# Mutating a minibinder against RimM

The target is the ribosome maturation factor RimM from the Bacteroidota/Chlorobiota group.

Target sequence: MTKGSNYITAGTIIRVHGMAGMVVFESDSVLPESGDLFLVEQSGRDLRPYRVEKASPAGKAGRQLFFLKFVDIDSRSAADALKGFRVLENPGSVYVRIPEAGPAGDDLTDYTVTDAGSGLEGYVSEVIDNPAHPLLQVQLDTALILVPLVDAYITGIDHKKKRITARNLDMFTDL

Starting binder: MVRVRLSYLYDFDGKKYYNLRMRNDKGKTINLIYPGSMEDKDAIKIAEKKAEVLRKNGKEVEVEIDLSR

Backbone model:
């Protein structure tokens, strides 16, 4: 069971298409691709997973409409049962919300970075500022990664020792 | 291949955000949800910087900027 509070609406199934189980999906935020696992929000916030077999553009520029064929949805009546329901992002996806602008960060260049959970270690090679939160460019032993300065990834900063503690950095190295 | 896609995203209340999605060929997917109060140009710069860093790490990267409703 996936948690609904971490999901973002990806779009809506607005009608059926054809006789072979395709639907028309109006996307808010995603480009659907073959292999995607979409969660379709049924009555009572029941989330049911459907795997996209194929997807193709259905409209002209300025509309985000797609024909979708879901695996195992092979008839018009099966497709019609999905009409009107919202689609949420793939449940295997990791979502991290970046908060509104926080306080300006100190220059963290050359601070060490340790992620005890993954065993990754390195240092900040550059701090990239932006209107939301700074991005830390971190040089690890075998990878260069770009990490938002947010609680999802940065758990502590020791300015005296010039040391940053982190978590979940393997999410970036495993891309 | 890593696919970096920037798009608008709306929550249940209709509030706008940016979704910066990074997905590799193994299906691993990370979505960074940036505040909608940012300007499009700033969100694009973040997406391009992510792609730059991934390329420096030896990855083949496709970037898609899809900022339409």
């Amino acid at each position: 069971m996936t948690k609904g509070s971490n999901y973002i609406t990806a779009g809506t199934i607005i009608r059926v298409h054809g006789m072979a189980g395709m639907v028309v999906f109006e996307s808010d935020s995603v480009l659907p691709e073959s292999g995607d696992l979409f969660l379709v929000e049924q009555s009572g916030r029941d989330l049911r997973p459907y795997r996209v077999e194929k997807a193709s553009p259905a409209g002209k520029a300025g509309r985000q409409l797609f024909f979708l064929k879901f695996v195992d949805i092979d008839s018009r009546s099966a497709a019609d049962a999905l009409k009107g329901f919202r689609v949420l992002e793939n449940p295997g996806s990791v979502y991290v919300r970046i908060p509104e602008a926080g306080p300006a960060g100190d220059d963290l260049t050359d601070y060490t970075v340790t992620d005890a959970g993954s065993g990754l270690e390195g240092y900040v090679s550059e701090v990239i500022d932006n209107p939301a939160h700074p991005l830390l460019q971190v040089q690890l032993d075998t990878a260069l990664i770009l990490v938002p300065l947010v609680d999802a990834y940065i758990t502590g900063i020791d300015h005296k020792k010039k040391r940053i503690t982190a978590r979940n950095l393997d999410m970036f190295t495993d891309l | 291949m890593v696919r970096v896609r920037l798009s608008y995203l709306y929550d249940f209340d209709g509030k706008k955000y940016y979704n910066l999605r990074m997905r590799n060929d193994k299906g691993k997917t990370i979505n960074l949800i940036y505040p909608g109060s940012m300007e499009d140009k700033d969100a694009i710069k973040i997406a391009e910087k992510k792609a730059e860093v991934l390329r420096k790490n030896g990855k083949e990267v496709e970037v898609e900027i899809d900022l339409s409703r």

Every structure and every effect on binding described here comes from computation, not experiment.

## 1. Asn31Leu

Following Asn31Leu, predicted binding to the target is reduced. In the binder's third strand, both residues form backbone hydrogen bonds with target Val94 and Val96 and touch Tyr95. Leucine also reaches the target's Ile8 and Val30, so lost contacts do not explain the decline. The starting sequence remains the working design, the best so far.

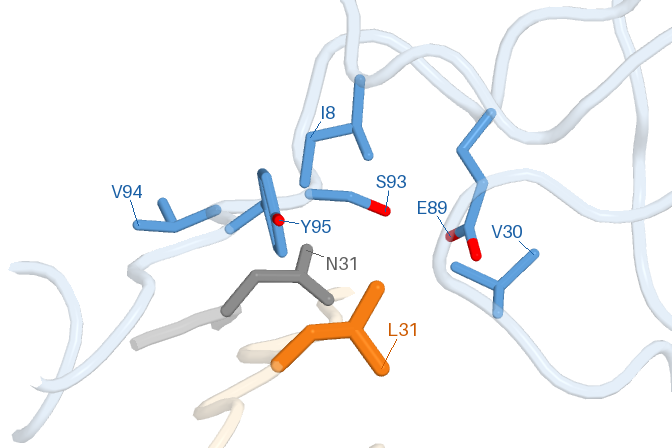
Asn31Leu near target Ile8, Val30, Val94 and Tyr95, with the old side chain gray, the new one orange and target residues blue. Dashes in these pictures mark polar contacts in a single prediction; some don't hold up in repeat predictions, and the text doesn't count them.

## 2. Asn24Pro + Lys59Ala

For the Asn24Pro + Lys59Ala mutant, predicted affinity declines sharply. Binder Asn24, in the second strand, and Lys59, in a loop, normally hydrogen-bond to the backbones of target Asp174 and Leu175, respectively. Neither replacement has a side chain that can do so, and proline may also distort the strand. The mutant cannot be placed reliably on the target and is dropped.

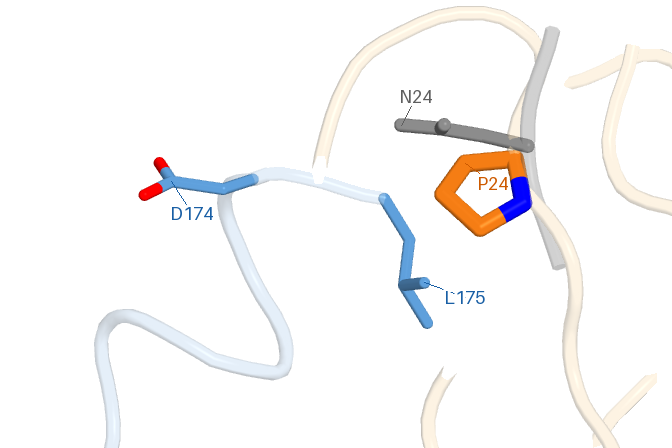
Asn24Pro, overlaid on the earlier pose, with target Asp174 and Leu175.

## 3. Ser7Asp + Lys59Pro

With Ser7Asp + Lys59Pro in place, the target is predicted to be engaged far worse than by the working design. Again the binding mode is uncertain, and the pair is discarded. Binder Ser7, in the first strand, has no lasting target contact to lose. Removing the bond from Lys59 to target Leu175 is a plausible cause, though the added charge could also matter.

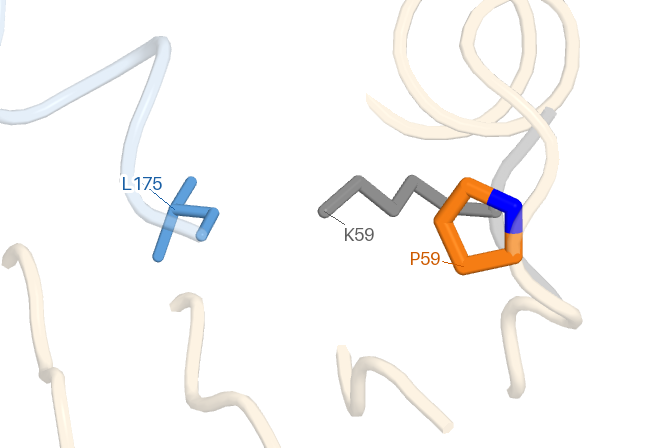
Lys59Pro, overlaid on the earlier pose, with target Leu175.

## 4. Ile46Met

Of the working design and the Ile46Met mutant, neither is clearly the better predicted binder. Isoleucine in the binder's helix rests against target Asn130 and Leu135, which the more flexible methionine only grazes. Binder Met38 gains target Ala132 while binder Lys28 loses Met171, perhaps an even trade. Isoleucine stays.

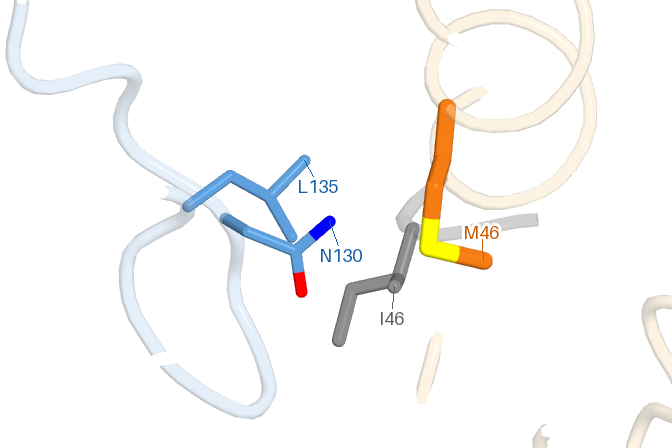
Ile46Met beside target Asn130 and Leu135.

## 5. Ile30Leu

If Ile30Leu were made, binding would be expected to improve. This third-strand residue keeps target Phe172 and exchanges Met171 and Leu175 for Val94. Binder Lys28 and Leu54 also lose touch with target Met171 and Leu175, respectively, so the contacts offer no clear reason for the gain. The mutant becomes the working design.

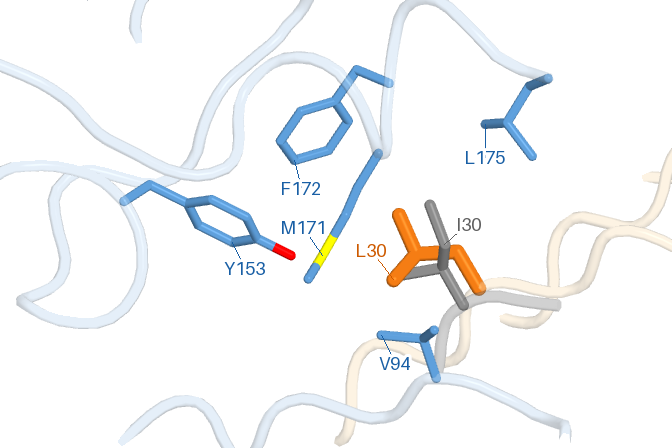
Ile30Leu among target Val94, Met171, Phe172 and Leu175.

## 6. Asp42Leu + Lys50Phe

Following Asp42Leu + Lys50Phe, modelled binding is enhanced. Both mutations replace charges in the binder's helix with nonpolar groups. Leu42 keeps target Pro131 and adds Asn130. Phe50 gives up lysine's hydrogen bond to the backbone of target Leu146 but spreads across Leu135, Leu146 and Pro148.

Covering this greasy patch may outweigh that bond and the contacts lost elsewhere with target Asn130 and Ala132. Neither mutation can be credited alone, and both are carried forward.

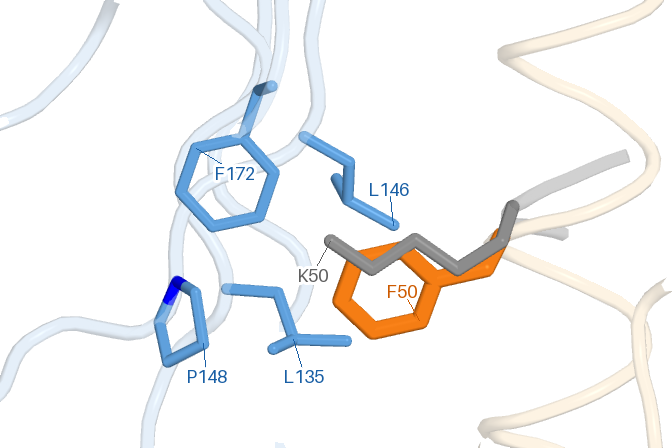
Lys50Phe with target Leu135, Leu146, Pro148 and Phe172.

## 7. Val2Leu + Ser37Thr

For the Val2Leu + Ser37Thr mutant, predicted affinity holds steady. The longer Leu2, in the binder's first strand, firms up a faint contact with target Leu175. In a binder loop, Thr37 retains a hydroxyl group and serine's hydrogen bond to target Glu100. These conservative changes are not adopted.

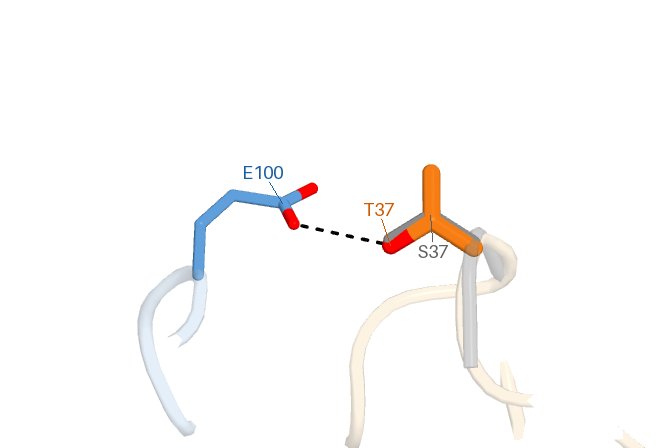
Ser37Thr beside target Glu100, with the old binder overlaid on the new pose.

## 8. Lys28Asn

With Lys28Asn in place, the target is engaged about as well as by the working design, according to the prediction. Lysine in the binder's third strand leans against target Asp174, whereas asparagine hydrogen-bonds to that residue's backbone. The two interactions seem to be of similar value here, and lysine stays.

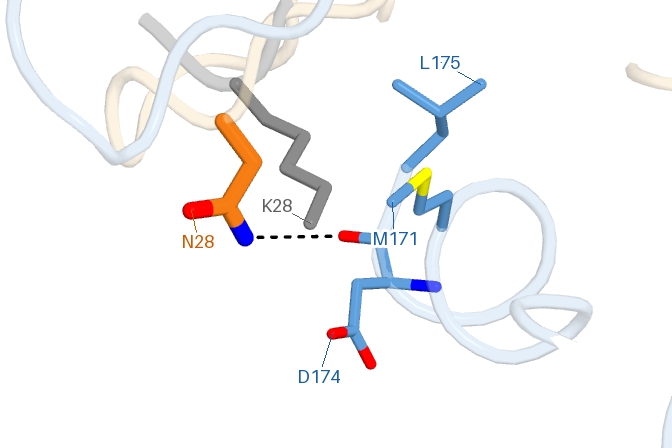
Lys28Asn near target Met171, Asp174 and Leu175.

## 9. Val2Tyr + Asn57His

Of the working design and the Val2Tyr + Asn57His mutant, the better predicted binder is the working design, which is retained. Binder Tyr2 gains a hydrogen bond to the backbone of target Leu175, but binder Asn24 and Lys59 lose theirs to Asp174 and Leu175. In the helix, His57 still touches target Ala143 and Leu144 but lacks asparagine's bond to the Leu144 backbone. New hydrogen bonds to target Gln64, Ser93 and Gln137 apparently do not compensate.

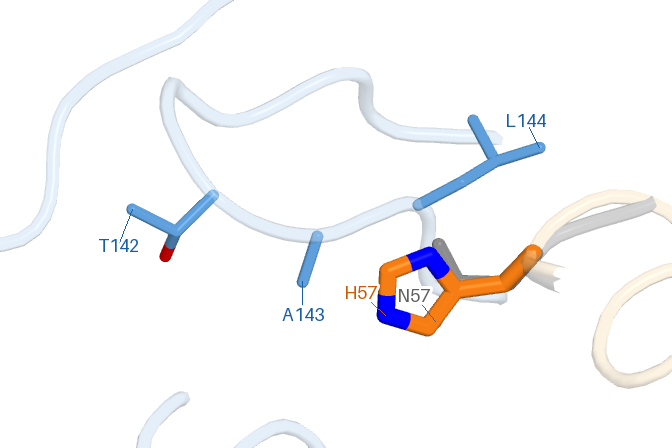
Asn57His near target Thr142, Ala143 and Leu144, with the old binder overlaid on the new pose.

## 10. Asn19Leu + Leu30Ile

If Asn19Leu + Leu30Ile were made, binding would be expected to improve. In the binder's second strand, Leu19 lies against target Tyr95, where asparagine made no stable contact. The restored Ile30 keeps target Phe172 and trades Val94 for Met171 and Leu175. Binder Arg21 gains a hydrogen bond to target Tyr95 and binder Leu32 meets Val96 and Ile98, although binder Thr29 loses its backbone bond with Val94.

Leucine was favored at position 30 earlier, so Leu19 may be driving the gain, but it is not tested alone. Both mutations are kept.

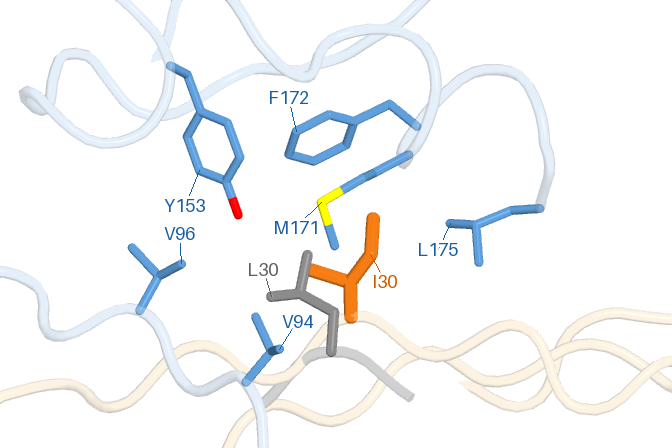
Leu30Ile with target Val94, Met171, Phe172 and Leu175.

## 11. Asp11Val + Thr29Ile

Following Asp11Val + Thr29Ile, predicted binding is essentially unaltered. Val11, in the binder's first strand, reaches target Gln64, where aspartate had no regular partner. Ile29, in the third strand, merely brushes target Gly92, Ser93 and Met171, the last just as threonine did. These nonpolar groups probably bury too little surface to help, and neither is kept.

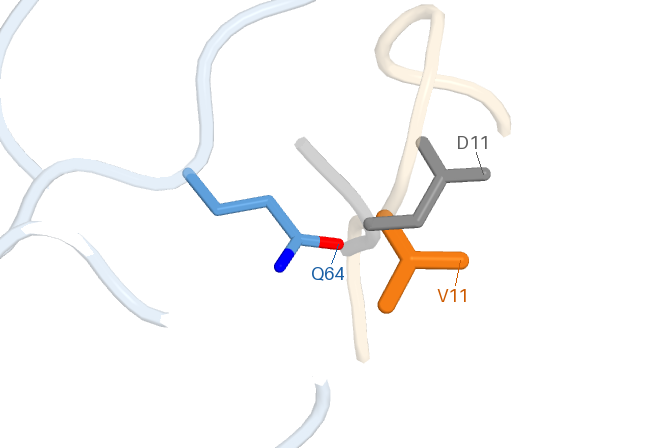
Asp11Val beside target Gln64, with the old binder overlaid on the new pose.

## 12. Lys28Asn + Ile46Val

For the Lys28Asn + Ile46Val mutant, predicted affinity improves. Binder Asn28 again bonds to the backbone of target Asp174, replacing lysine's contacts with Met171 and Asp174. The smaller Val46 skims target Ala132 and Leu135 as isoleucine did, but no longer Asn130, and binder Met38 loses Ala132.

Lys28Asn alone made no clear difference in an earlier background, so the gain could reflect valine, the combination or the intervening mutations. The contacts do not settle which. This mutant becomes the working design.

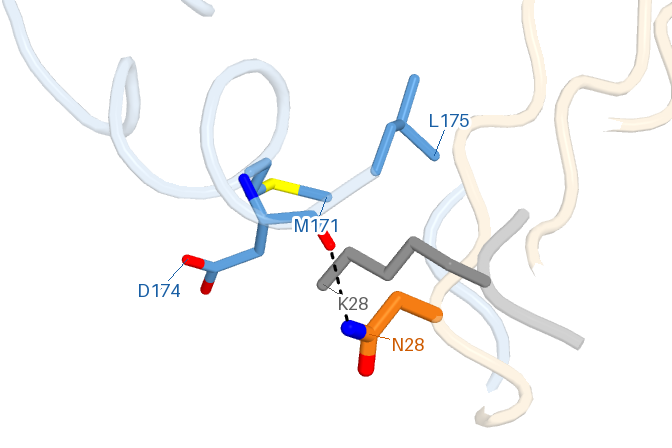
Lys28Asn alongside target Met171, Asp174 and Leu175.

## 13. Asn24Val + Ser37His

With Asn24Val + Ser37His in place, the target is predicted to be engaged worse than by the working design. Binder Val24 still touches target Leu175 but cannot reproduce asparagine's hydrogen bond to Asp174, and binder Asn28 loses its bond there too. His37 meets target Glu100 without serine's hydrogen bond. These polar losses probably outweigh a new bond from binder Arg21 to the backbone of target Leu31. The pair is discarded.

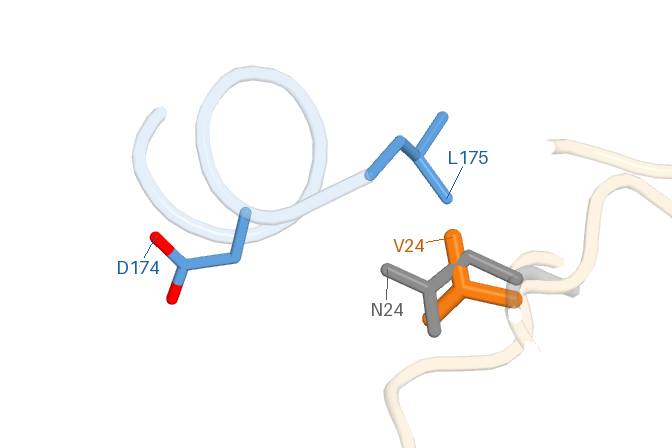
Asn24Val near target Asp174 and Leu175.

## 14. Val2Pro

Of the working design and the Val2Pro mutant, the better predicted binder by far is the working design. Proline loses valine's contact with target Leu175 and the binder shifts, forming new contacts around target Asn90, Gly92 and Ser93 while losing others with Ile8, Leu88 and Tyr95. Proline lacks a backbone NH and may unsettle the first strand, which would explain such wide effects. Valine stays.

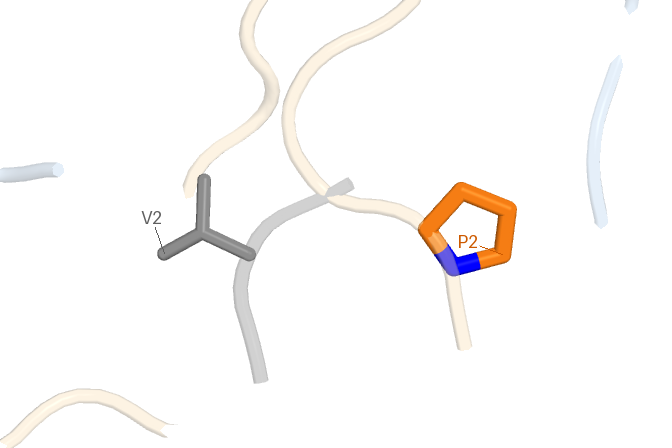
Val2Pro, with the old binder overlaid on the new pose and no target residue near enough to draw.

## 15. Leu42Phe

If Leu42Phe were made, binding would be expected to stay about the same. Leucine in the binder's helix touches target Pro131 and Ala132, while phenylalanine touches only Pro131. Binder Tyr34 and Pro35 pick up Ala132 and binder Met38 reaches target Asn130, possibly balancing the loss. Leucine stays.

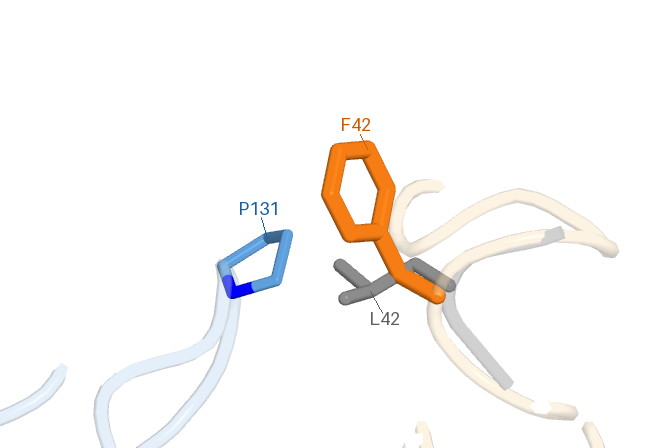
Leu42Phe beside target Pro131, with the old binder overlaid on the new pose.

## The final design and what RimM asks of a binder

The best design overall is mutant 12, which differs from the start by Asn19Leu + Lys28Asn + Asp42Leu + Ile46Val + Lys50Phe. It is predicted to bind far better than the starting binder, and its interface is modelled with confidence.

Final binder: MVRVRLSYLYDFDGKKYYLLRMRNDKGNTINLIYPGSMEDKLAIKVAEKFAEVLRKNGKEVEVEIDLSR

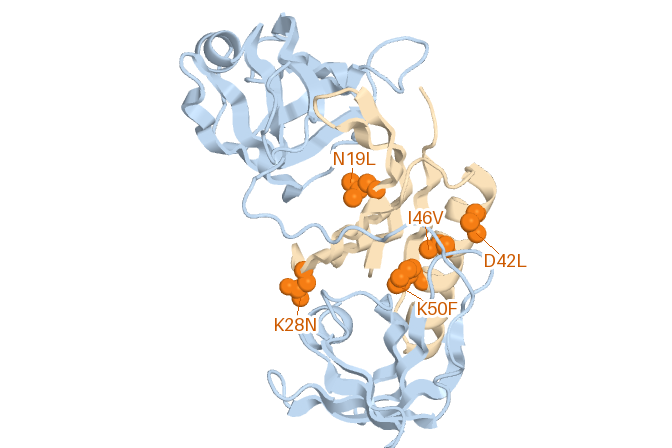
The final complex, with the target pale blue, the binder pale orange and side chains that differ from the start as orange spheres.

The predictions favor a binder whose third strand pairs with the target's backbone at Val96 and Ile98, with asparagine preferred to leucine at binder position 31. Nonpolar side chains surround this pairing: Leu19 on target Tyr95, an aliphatic residue at position 30 against target Phe172, and Phe50 on the target's Leu135, Leu146 and Pro148 patch. Binder position 42 accepts leucine or phenylalanine over target Pro131, while extra length at position 46 brings no benefit.

The predictions also favor polar anchors. Binder Asn24, Asn28 and Lys59 bond to the backbone of the target's terminal Asp174 and Leu175, binder Asn57 bonds to the backbone of target Leu144, and a small hydroxyl side chain at position 37 serves target Glu100. Most of the evidence for these positions comes from paired mutations, so their individual weights are uncertain.

The changes to avoid are those that strip away these anchors or introduce proline at binder position 2, and possibly at 24 or 59. Extra hydrophobic contact alone does not guarantee better predicted binding.